How do you grip a protein surface that mixes greasy side chains with charged ones? A binder has to bury the former without stranding the latter away from water. That was the problem posed here by a Poly A polymerase head domain-containing protein from Chloroflexota.

The target sequence: MVNALFDRCLAFLQRRNVEAYVVGGTVRDRLLGRAITDLDLAVPRDALKVSRELADELGGAFYTLDVERETGRVVLPDHTVVDVARLRGAKSTRWRCARPRSKA

The starting minibinder, 74 residues long: QSAEEFLAQMRAYVPAPDHGDLERLARLMRRIVEANPDADYDFEFPVVFSEDGEELRRYLREPIREAEEILAAQ

Modelled complex:
Amino acid sequence: MVNALFDRCLAFLQRRNVEAYVVGGTVRDRLLGRAITDLDLAVPRDALKVSRELADELGGAFYTLDVERETGRVVLPDHTVVDVARLRGAKSTRWRCARPRSKA
Amino acid sequence: QSAEEFLAQMRAYVPAPDHGDLERLARLMRRIVEANPDADYDFEFPVVFSEDGEELRRYLREPIREAEEILAAQ
């Protein structure tokens, strides 16, 4: 895993006071001690703007994966990927720690 | 190894006092994942959180309870 670039990503989000959650397979793989090459994040709002700003900060490339679902992709200089999506639902009702994934 | 290292790496970005509930959640999630290595769960774990410590504690209450229920059913 590329800790330095991910640490810079999270530090940037902290400086901008952007709440963020690690989601998807990244959480599972980290908890199992597996190597990860991607970071999947969710933020409560402005995910595309956040993605663009992350790309600029880290010297990466920004791509829009889905405008309607507000999903951006940042490809970092070492080719690792950070995806930033919009959080679904209100924070007070949003909990998906260990539920089985619904069908796609 | 990985749950405690993951939490330690991410705690610098959660602006609350040292919070045992976050550590507890990480350990519970690790146990669930270890018991179900092939399962595909919709995990979410806070890594940058701007709310004060009381709001974080309230946010973590349901996740911790749900994780405990999943483990008890196994």
């Amino acid at each position: 895993m590329v800790n330095a670039l991910f640490d810079r990503c999270l530090a940037f989000l902290q400086r901008r006071n952007v709440e963020a959650y690690v989601v998807g397979g990244t959480v599972r793989d980290r908890l199992l001690g597996r190597a990860i090459t991607d970071l999947d994040l969710a933020v409560p709002r402005d995910a595309l703007k956040v993605s663009r700003e992350l790309a600029d900060e880290l010297g990466g490339a920004f791509y829009t994966l889905d405008v309607e679902r507000e999903t951006g992709r940042v490809v970092l200089p070492d080719h690792t990927v950070v995806d930033v999506a919009r959080l679904r639902g209100a924070k007070s009702t949003r909990w998906r720690c260990a539920r089985p994934r619904s069908k796609a | 190894q990985s749950a405690e290292e993951f939490l330690a790496q991410m705690r610098a970005y959660v602006p609350a006092p040292d919070h045992g509930d976050l550590e507890r959640l990480a350990r519970l999630m690790r146990r669930i994942v270890e018991a179900n290595p092939d399962a595909d769960y919709d995990f979410e774990f806070p890594v940058v959180f701007s709310e004060d410590g009381e709001e974080l504690r309230r946010y973590l209450r349901e996740p911790i309870r749900e994780a405990e229920e999943i483990l008890a059913a196994q």

Every structure and outcome here came from computed predictions, with no affinity measured. Each round mutated the best binder so far, which we will call the template.

## Round 1

We began with L25V+F43N, in the binder's second helix and a loop. The start had no reliable placement on the target, so neither residue had contacts to assign. Predicted binding was weaker, though the variant's placement was also uncertain, leaving no structural explanation.

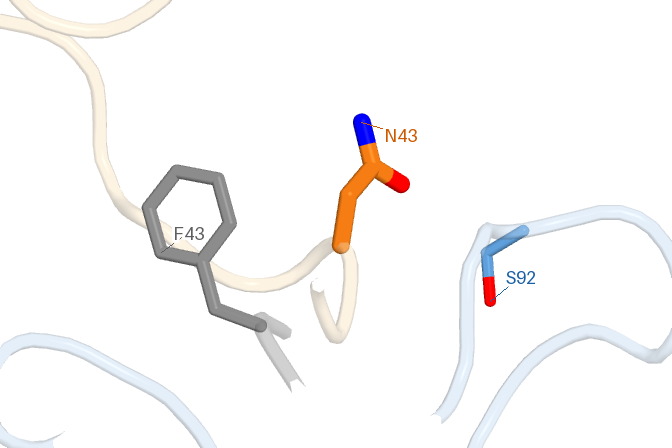
F43N near target Ser92, with the old binder laid onto the new pose, the old side chain gray, the new orange and the target blue. Here and below, any dashes link polar atoms that lie close in one sampled model; the discussion ignores those that don't recur across predictions.

## Round 2

E55A+L56A trimmed two residues in the third helix, again without trustworthy prior contacts. Predicted binding strengthened, and this became the template. The binder now had a credible position, with both alanines grazing target Glu19 and Tyr21. Removing bulk, or a negative charge near Glu19, may have let the helix approach.

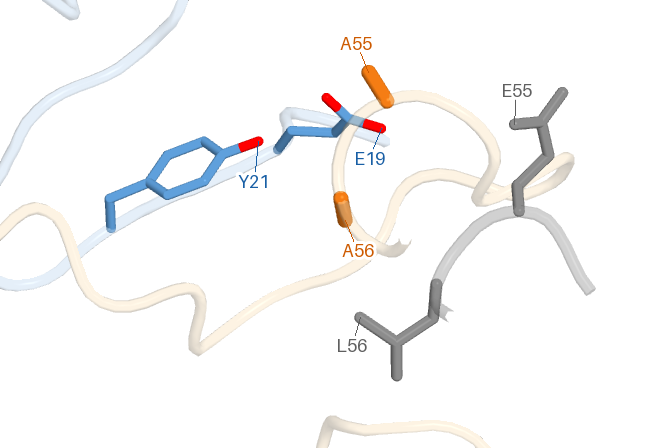
E55A+L56A beside target Glu19 and Tyr21, with the old binder laid onto the new pose.

## Round 3

Next came Y13R+P46D. In the first helix, binder Tyr13 lay against target Leu10, Ala11 and Gln14 and hydrogen-bonded to the Asp7 backbone; Pro46, in the binder's strand, met target Tyr21. Predicted binding was far weaker. No reliable pose remained, perhaps because charges suited these packing sites poorly.

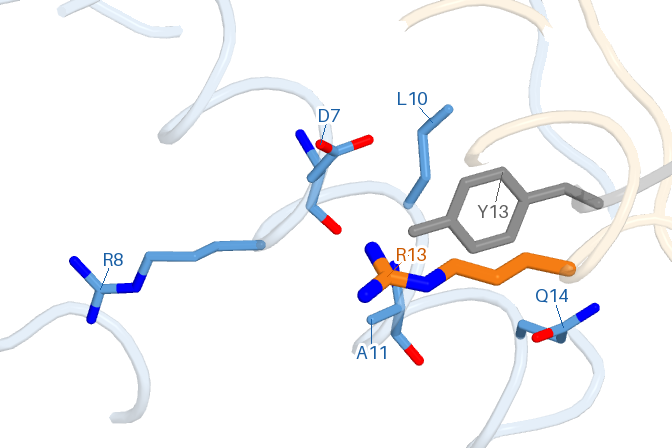
Y13R laid onto the earlier pose, near target Asp7, Leu10, Ala11 and Gln14.

## Round 4

A26V+F45H changed a second-helix alanine that brushed target Leu31, and a strand phenylalanine that touched target Val27 and paired backbones with Val22. Modelled binding weakened sharply. The placement became uncertain; polar histidine may have suited Val27 poorly, or valine crowded the helix.

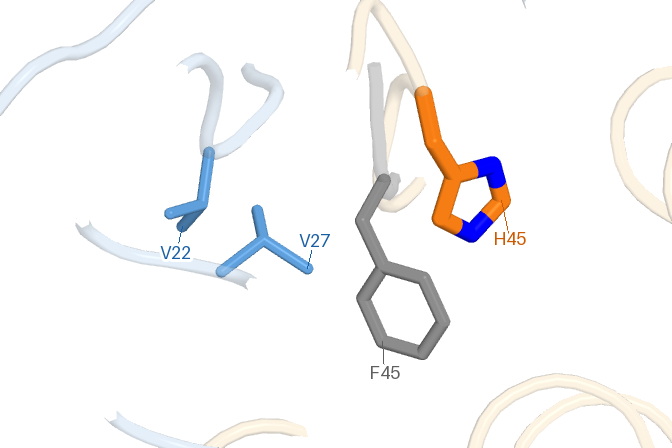
F45H laid onto the earlier pose, beside target Val22 and Val27.

## Round 5

Now consider E44I+Y59L. The strand glutamate contacted target Val23, Leu87 and Ser92; the third-helix tyrosine touched target Tyr21, Leu87 and Ala90, hydrogen-bonding to the Gly89 and Ala90 backbones. Predicted binding was essentially unchanged, so the template stayed. Isoleucine added target Tyr21 and Trp95, while leucine kept only Tyr21, and binder Asp42 lost its salt bridge to target Arg88. Gains and losses plausibly cancelled.

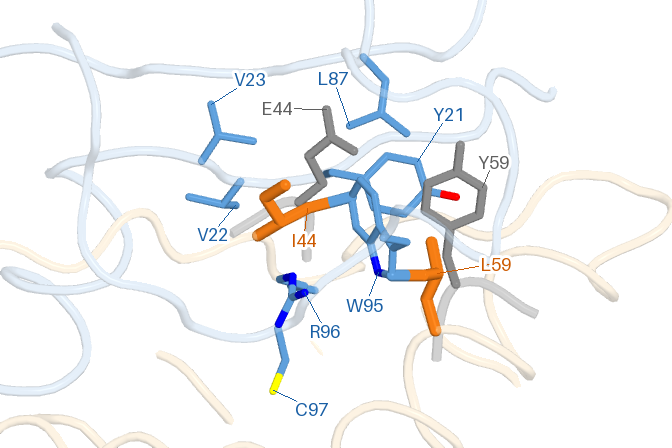
E44I+Y59L among target Tyr21, Val23, Leu87 and Trp95.

## Round 6

V33L+Y59R replaced that same tyrosine, along with a second-helix valine resting on target Arg28 and Leu32. Stronger predicted binding made this the template. Leucine additionally reached target Leu31, while arginine formed a salt bridge with target Glu19 and a hydrogen bond to Tyr21. Either longer hydrophobic reach or charge pairing could have helped.

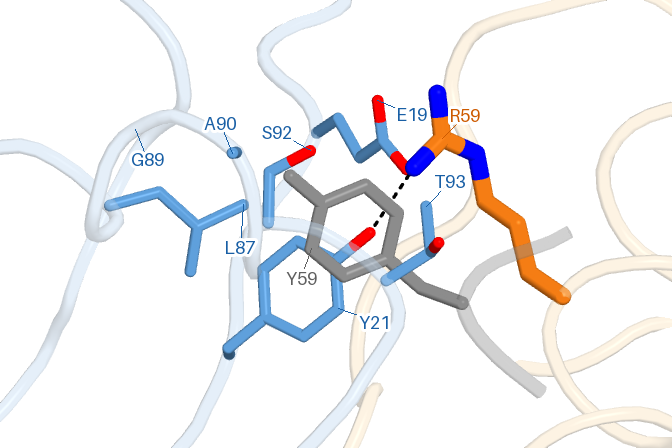
Y59R with target Glu19, Tyr21 and Leu87.

## Round 7

In A39R+F45I, the original loop alanine touched target Pro100 and hydrogen-bonded through its backbone to Arg28; the phenylalanine met target Val22 and Val27. Predicted binding was far stronger, and both mutations were carried forward. Isoleucine preserved the strand contacts, while arginine only skimmed target Ala98, Pro100 and Arg101. Binder Phe43 regained contact with target Val27, lost in the previous round. A strand-favoring isoleucine may have settled this segment, but neither mutation was tested alone.

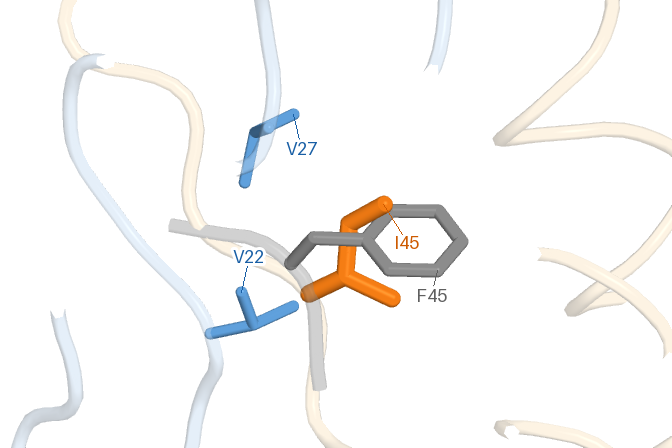
F45I against target Val22 and Val27.

## Round 8

M29Q+R30M altered the second helix, where methionine touched target Leu31 and Trp95, and arginine leaned on Leu31 and hydrogen-bonded to its backbone. The result was much weaker predicted binding. Glutamine made only glancing contacts, and the new methionine kept the packing without the hydrogen bond. Each position probably lost chemistry it had been using.

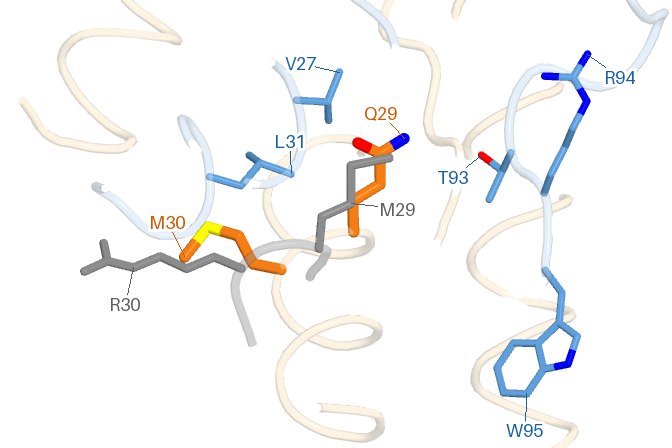
M29Q+R30M near target Val27, Leu31 and Trp95.

## Round 9

D38E+R39G changed a loop aspartate salt-bridged to target Arg101, plus its lightly engaged arginine neighbor. Computed binding became far weaker. Neither replacement held a steady contact. Glutamate kept the charge, so altered reach or glycine's flexibility may have undone the bridge.

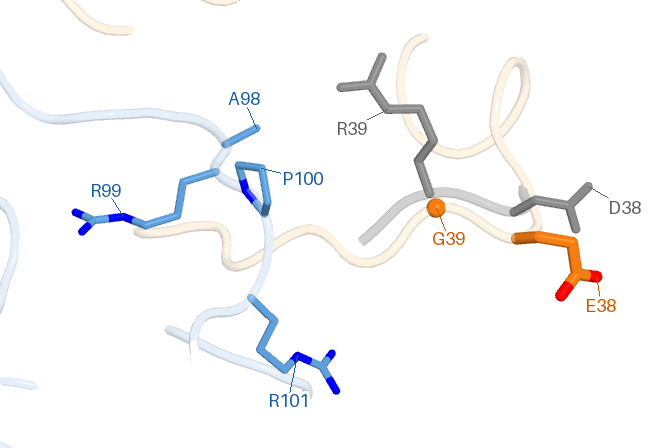
D38E+R39G beside target Ala98 through Arg101.

## Round 10

With D40W+I70W, tryptophans replaced a loop aspartate skimming target Cys97 through Arg99 and a third-helix isoleucine grazing target Trp95. Predicted binding weakened. Binder Trp40 met target Gly24, and binder Trp70 reached target Ala98 and Pro100. However, binder Gln9 let go of target Asp7, suggesting that the bulk carried a cost elsewhere.

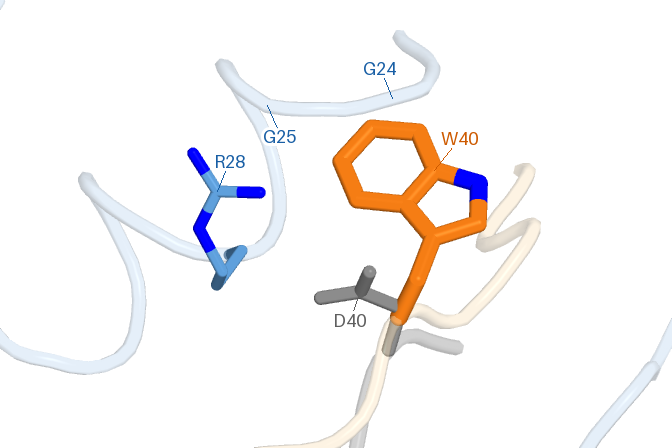
D40W near target Gly24, Gly25 and Arg28.

## Round 11

L25W+A55H enlarged a leucine without steady target contact and an alanine brushing target Glu19 and Tyr21. Binding was predicted to be much weaker. Tryptophan reached target Val27 and Leu31, and histidine hydrogen-bonded to Glu19 and Tyr21. Yet binder Phe6 lost target Val22, and binder Glu66 lost target Trp95, so the newcomers may have disturbed existing packing.

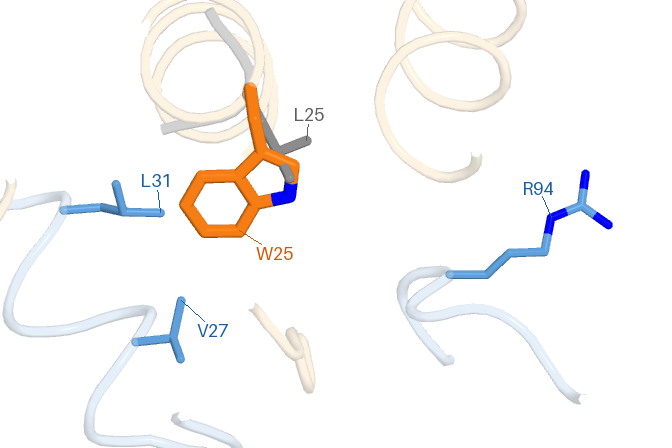
L25W with target Val27, Leu31 and Arg94.

## Round 12

L25Y+P63E changed that leucine again, together with a third-helix proline lying against target Trp95. Predicted binding weakened greatly. Tyrosine found no steady partner; glutamate formed a salt bridge with target Arg94, but both it and binder Ala67 lacked the earlier Trp95 packing. A salt bridge may have been poor compensation.

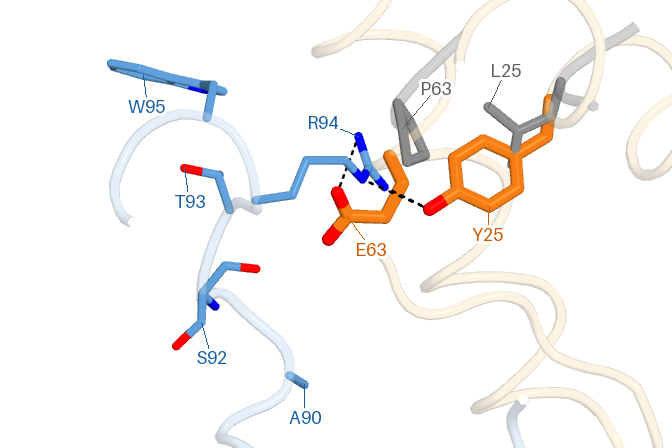
L25Y+P63E with target Arg94 and Trp95.

## Round 13

F43W+S50A involved two loop residues: phenylalanine against target Val27 and Trp95, and serine just reaching target Asn17 and Glu19. Much weaker modelled binding followed. Tryptophan kept both partners and alanine settled against Glu19, while binder Val48 lost target Leu13 and binder Ala56 lost Glu19. These modest changes did not readily explain the drop.

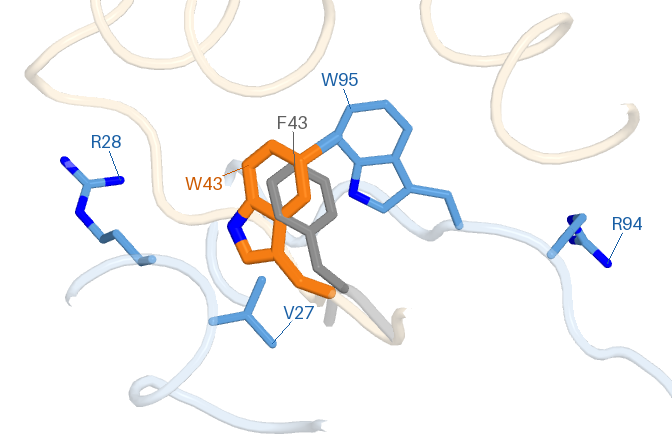
F43W beside target Val27 and Trp95.

## Round 14

Then came L33M+V47I. Leucine touched target Arg28, Leu31 and Leu32; the strand valine touched target Leu10, Tyr21 and Val22 and paired backbones with Ala20. Predicted binding was far weaker. Those contacts survived and isoleucine added target Phe6, but the binder shifted, and its Phe43 lost target Trp95. The fit apparently left little room for reshaping.

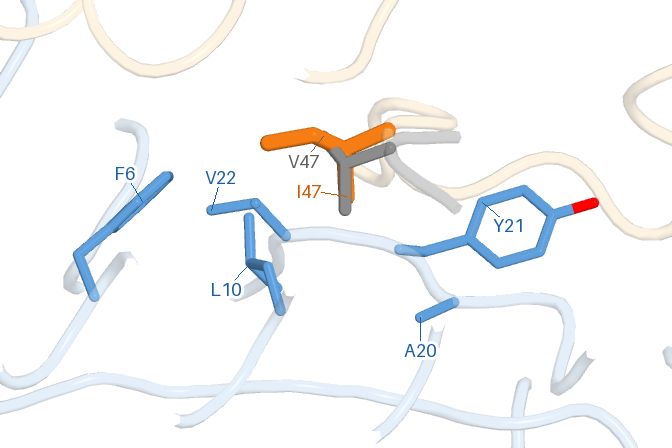
V47I among target Phe6, Leu10, Ala20, Tyr21 and Val22.

## Round 15

M29W+A56N replaced the methionine on target Leu31 and Trp95 and the alanine on target Glu19. Computed binding weakened steeply. Tryptophan exchanged target Trp95 for Val27, and asparagine held no steady contact. Both replacements may have been too bulky for the original arrangement.

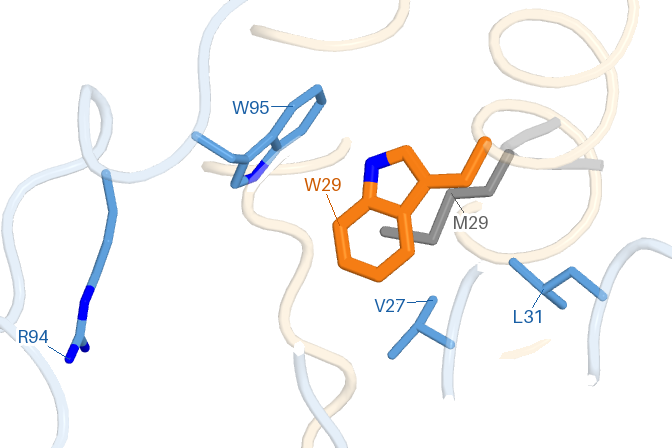
M29W near target Val27, Leu31 and Trp95.

## Round 16

In E5D+V48F, the first-helix glutamate had brushed target Asn3 and Arg30. The strand valine had nestled among target Leu10, Leu13, Gln14 and Ala20, pairing backbones with Ala20. Predicted binding came out far weaker. Aspartate grazed only target Arg30; phenylalanine touched target Gln14 and Glu19 without the backbone bond, probably too large for valine's niche.

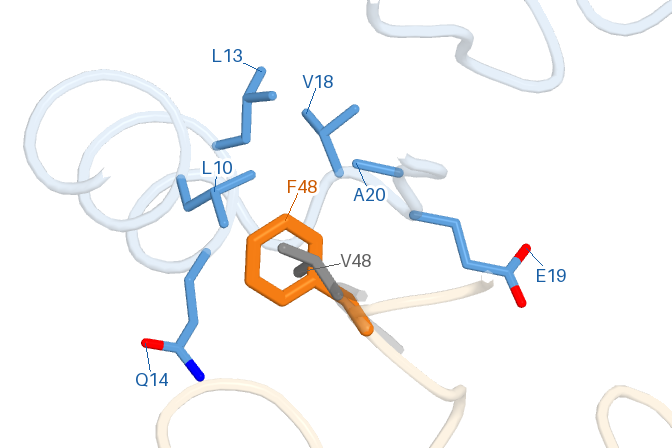
V48F with target Leu10, Leu13, Gln14, Glu19 and Ala20.

## Round 17

L33I+R39A changed the leucine on target Arg28, Leu31 and Leu32 and the arginine skimming the target's Pro100 loop. The prediction was for much weaker binding. Isoleucine kept the same partners, alanine had no steady ones, and binder Arg30 stopped packing against target Leu31. Altered branching or the missing arginine could have been responsible.

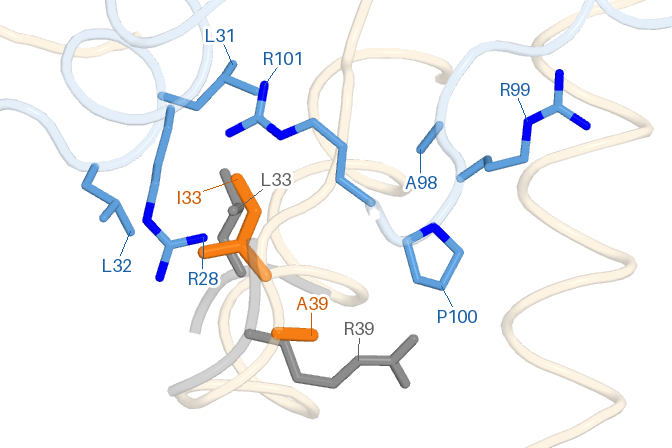
L33I+R39A with target Arg28, Leu31, Leu32 and Pro100.

## Round 18

R39N+D42E replaced that arginine and a loop aspartate salt-bridged to target Arg96. Predicted binding weakened drastically. Asparagine hydrogen-bonded to target Arg28, while glutamate traded the bridge for contacts with target Arg99 and Arg101, suggesting a less favorable loop arrangement.

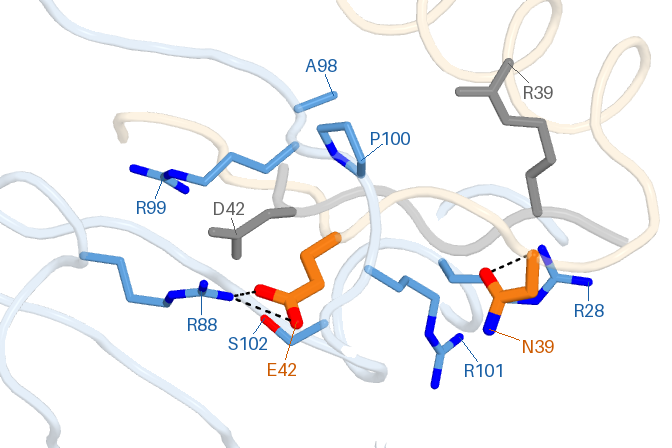
R39N+D42E near target Arg28, Arg99 and Arg101.

## What the predictions favored

The best design emerged in round 7 and carried V33L+A39R+F45I+E55A+L56A+Y59R, with a confidently modelled interface and far stronger predicted binding than the start.

Its sequence: QSAEEFLAQMRAYVPAPDHGDLERLARLMRRILEANPDRDYDFEIPVVFSEDGEAARRRLREPIREAEEILAAQ

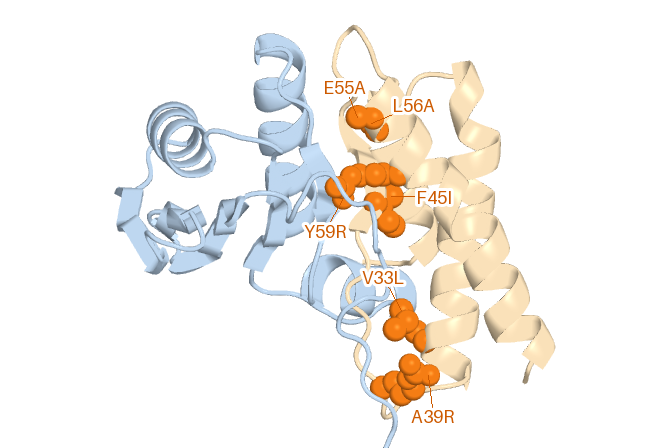
The final complex, with the target pale blue, the binder pale orange and side chains differing from the start as orange spheres.

So what did this target want? The predictions favored a binder strand of branched hydrophobic residues, Ile45, Val47 and Val48, pairing backbones with target Val22 and Ala20. Binder Phe6 and Tyr13 laid aromatic rings against the target's first helix. Nonpolar binder Met29, Leu33, Phe43 and Pro63 covered the target's Val27, Leu31 and Trp95.

Near target Glu19 and Tyr21, they favored small residues at binder positions 55 and 56, alongside Arg59. In the binder's loop, Asp38 and Asp42 paired with target arginines, and every variant replacing Arg39 fared far worse despite its light contacts. Because mutations came in pairs, these individual preferences remained inferences. The changes to avoid were polar groups at hydrophobic contacts, extra bulk in the snug strand, and new contacts bought at the expense of established packing.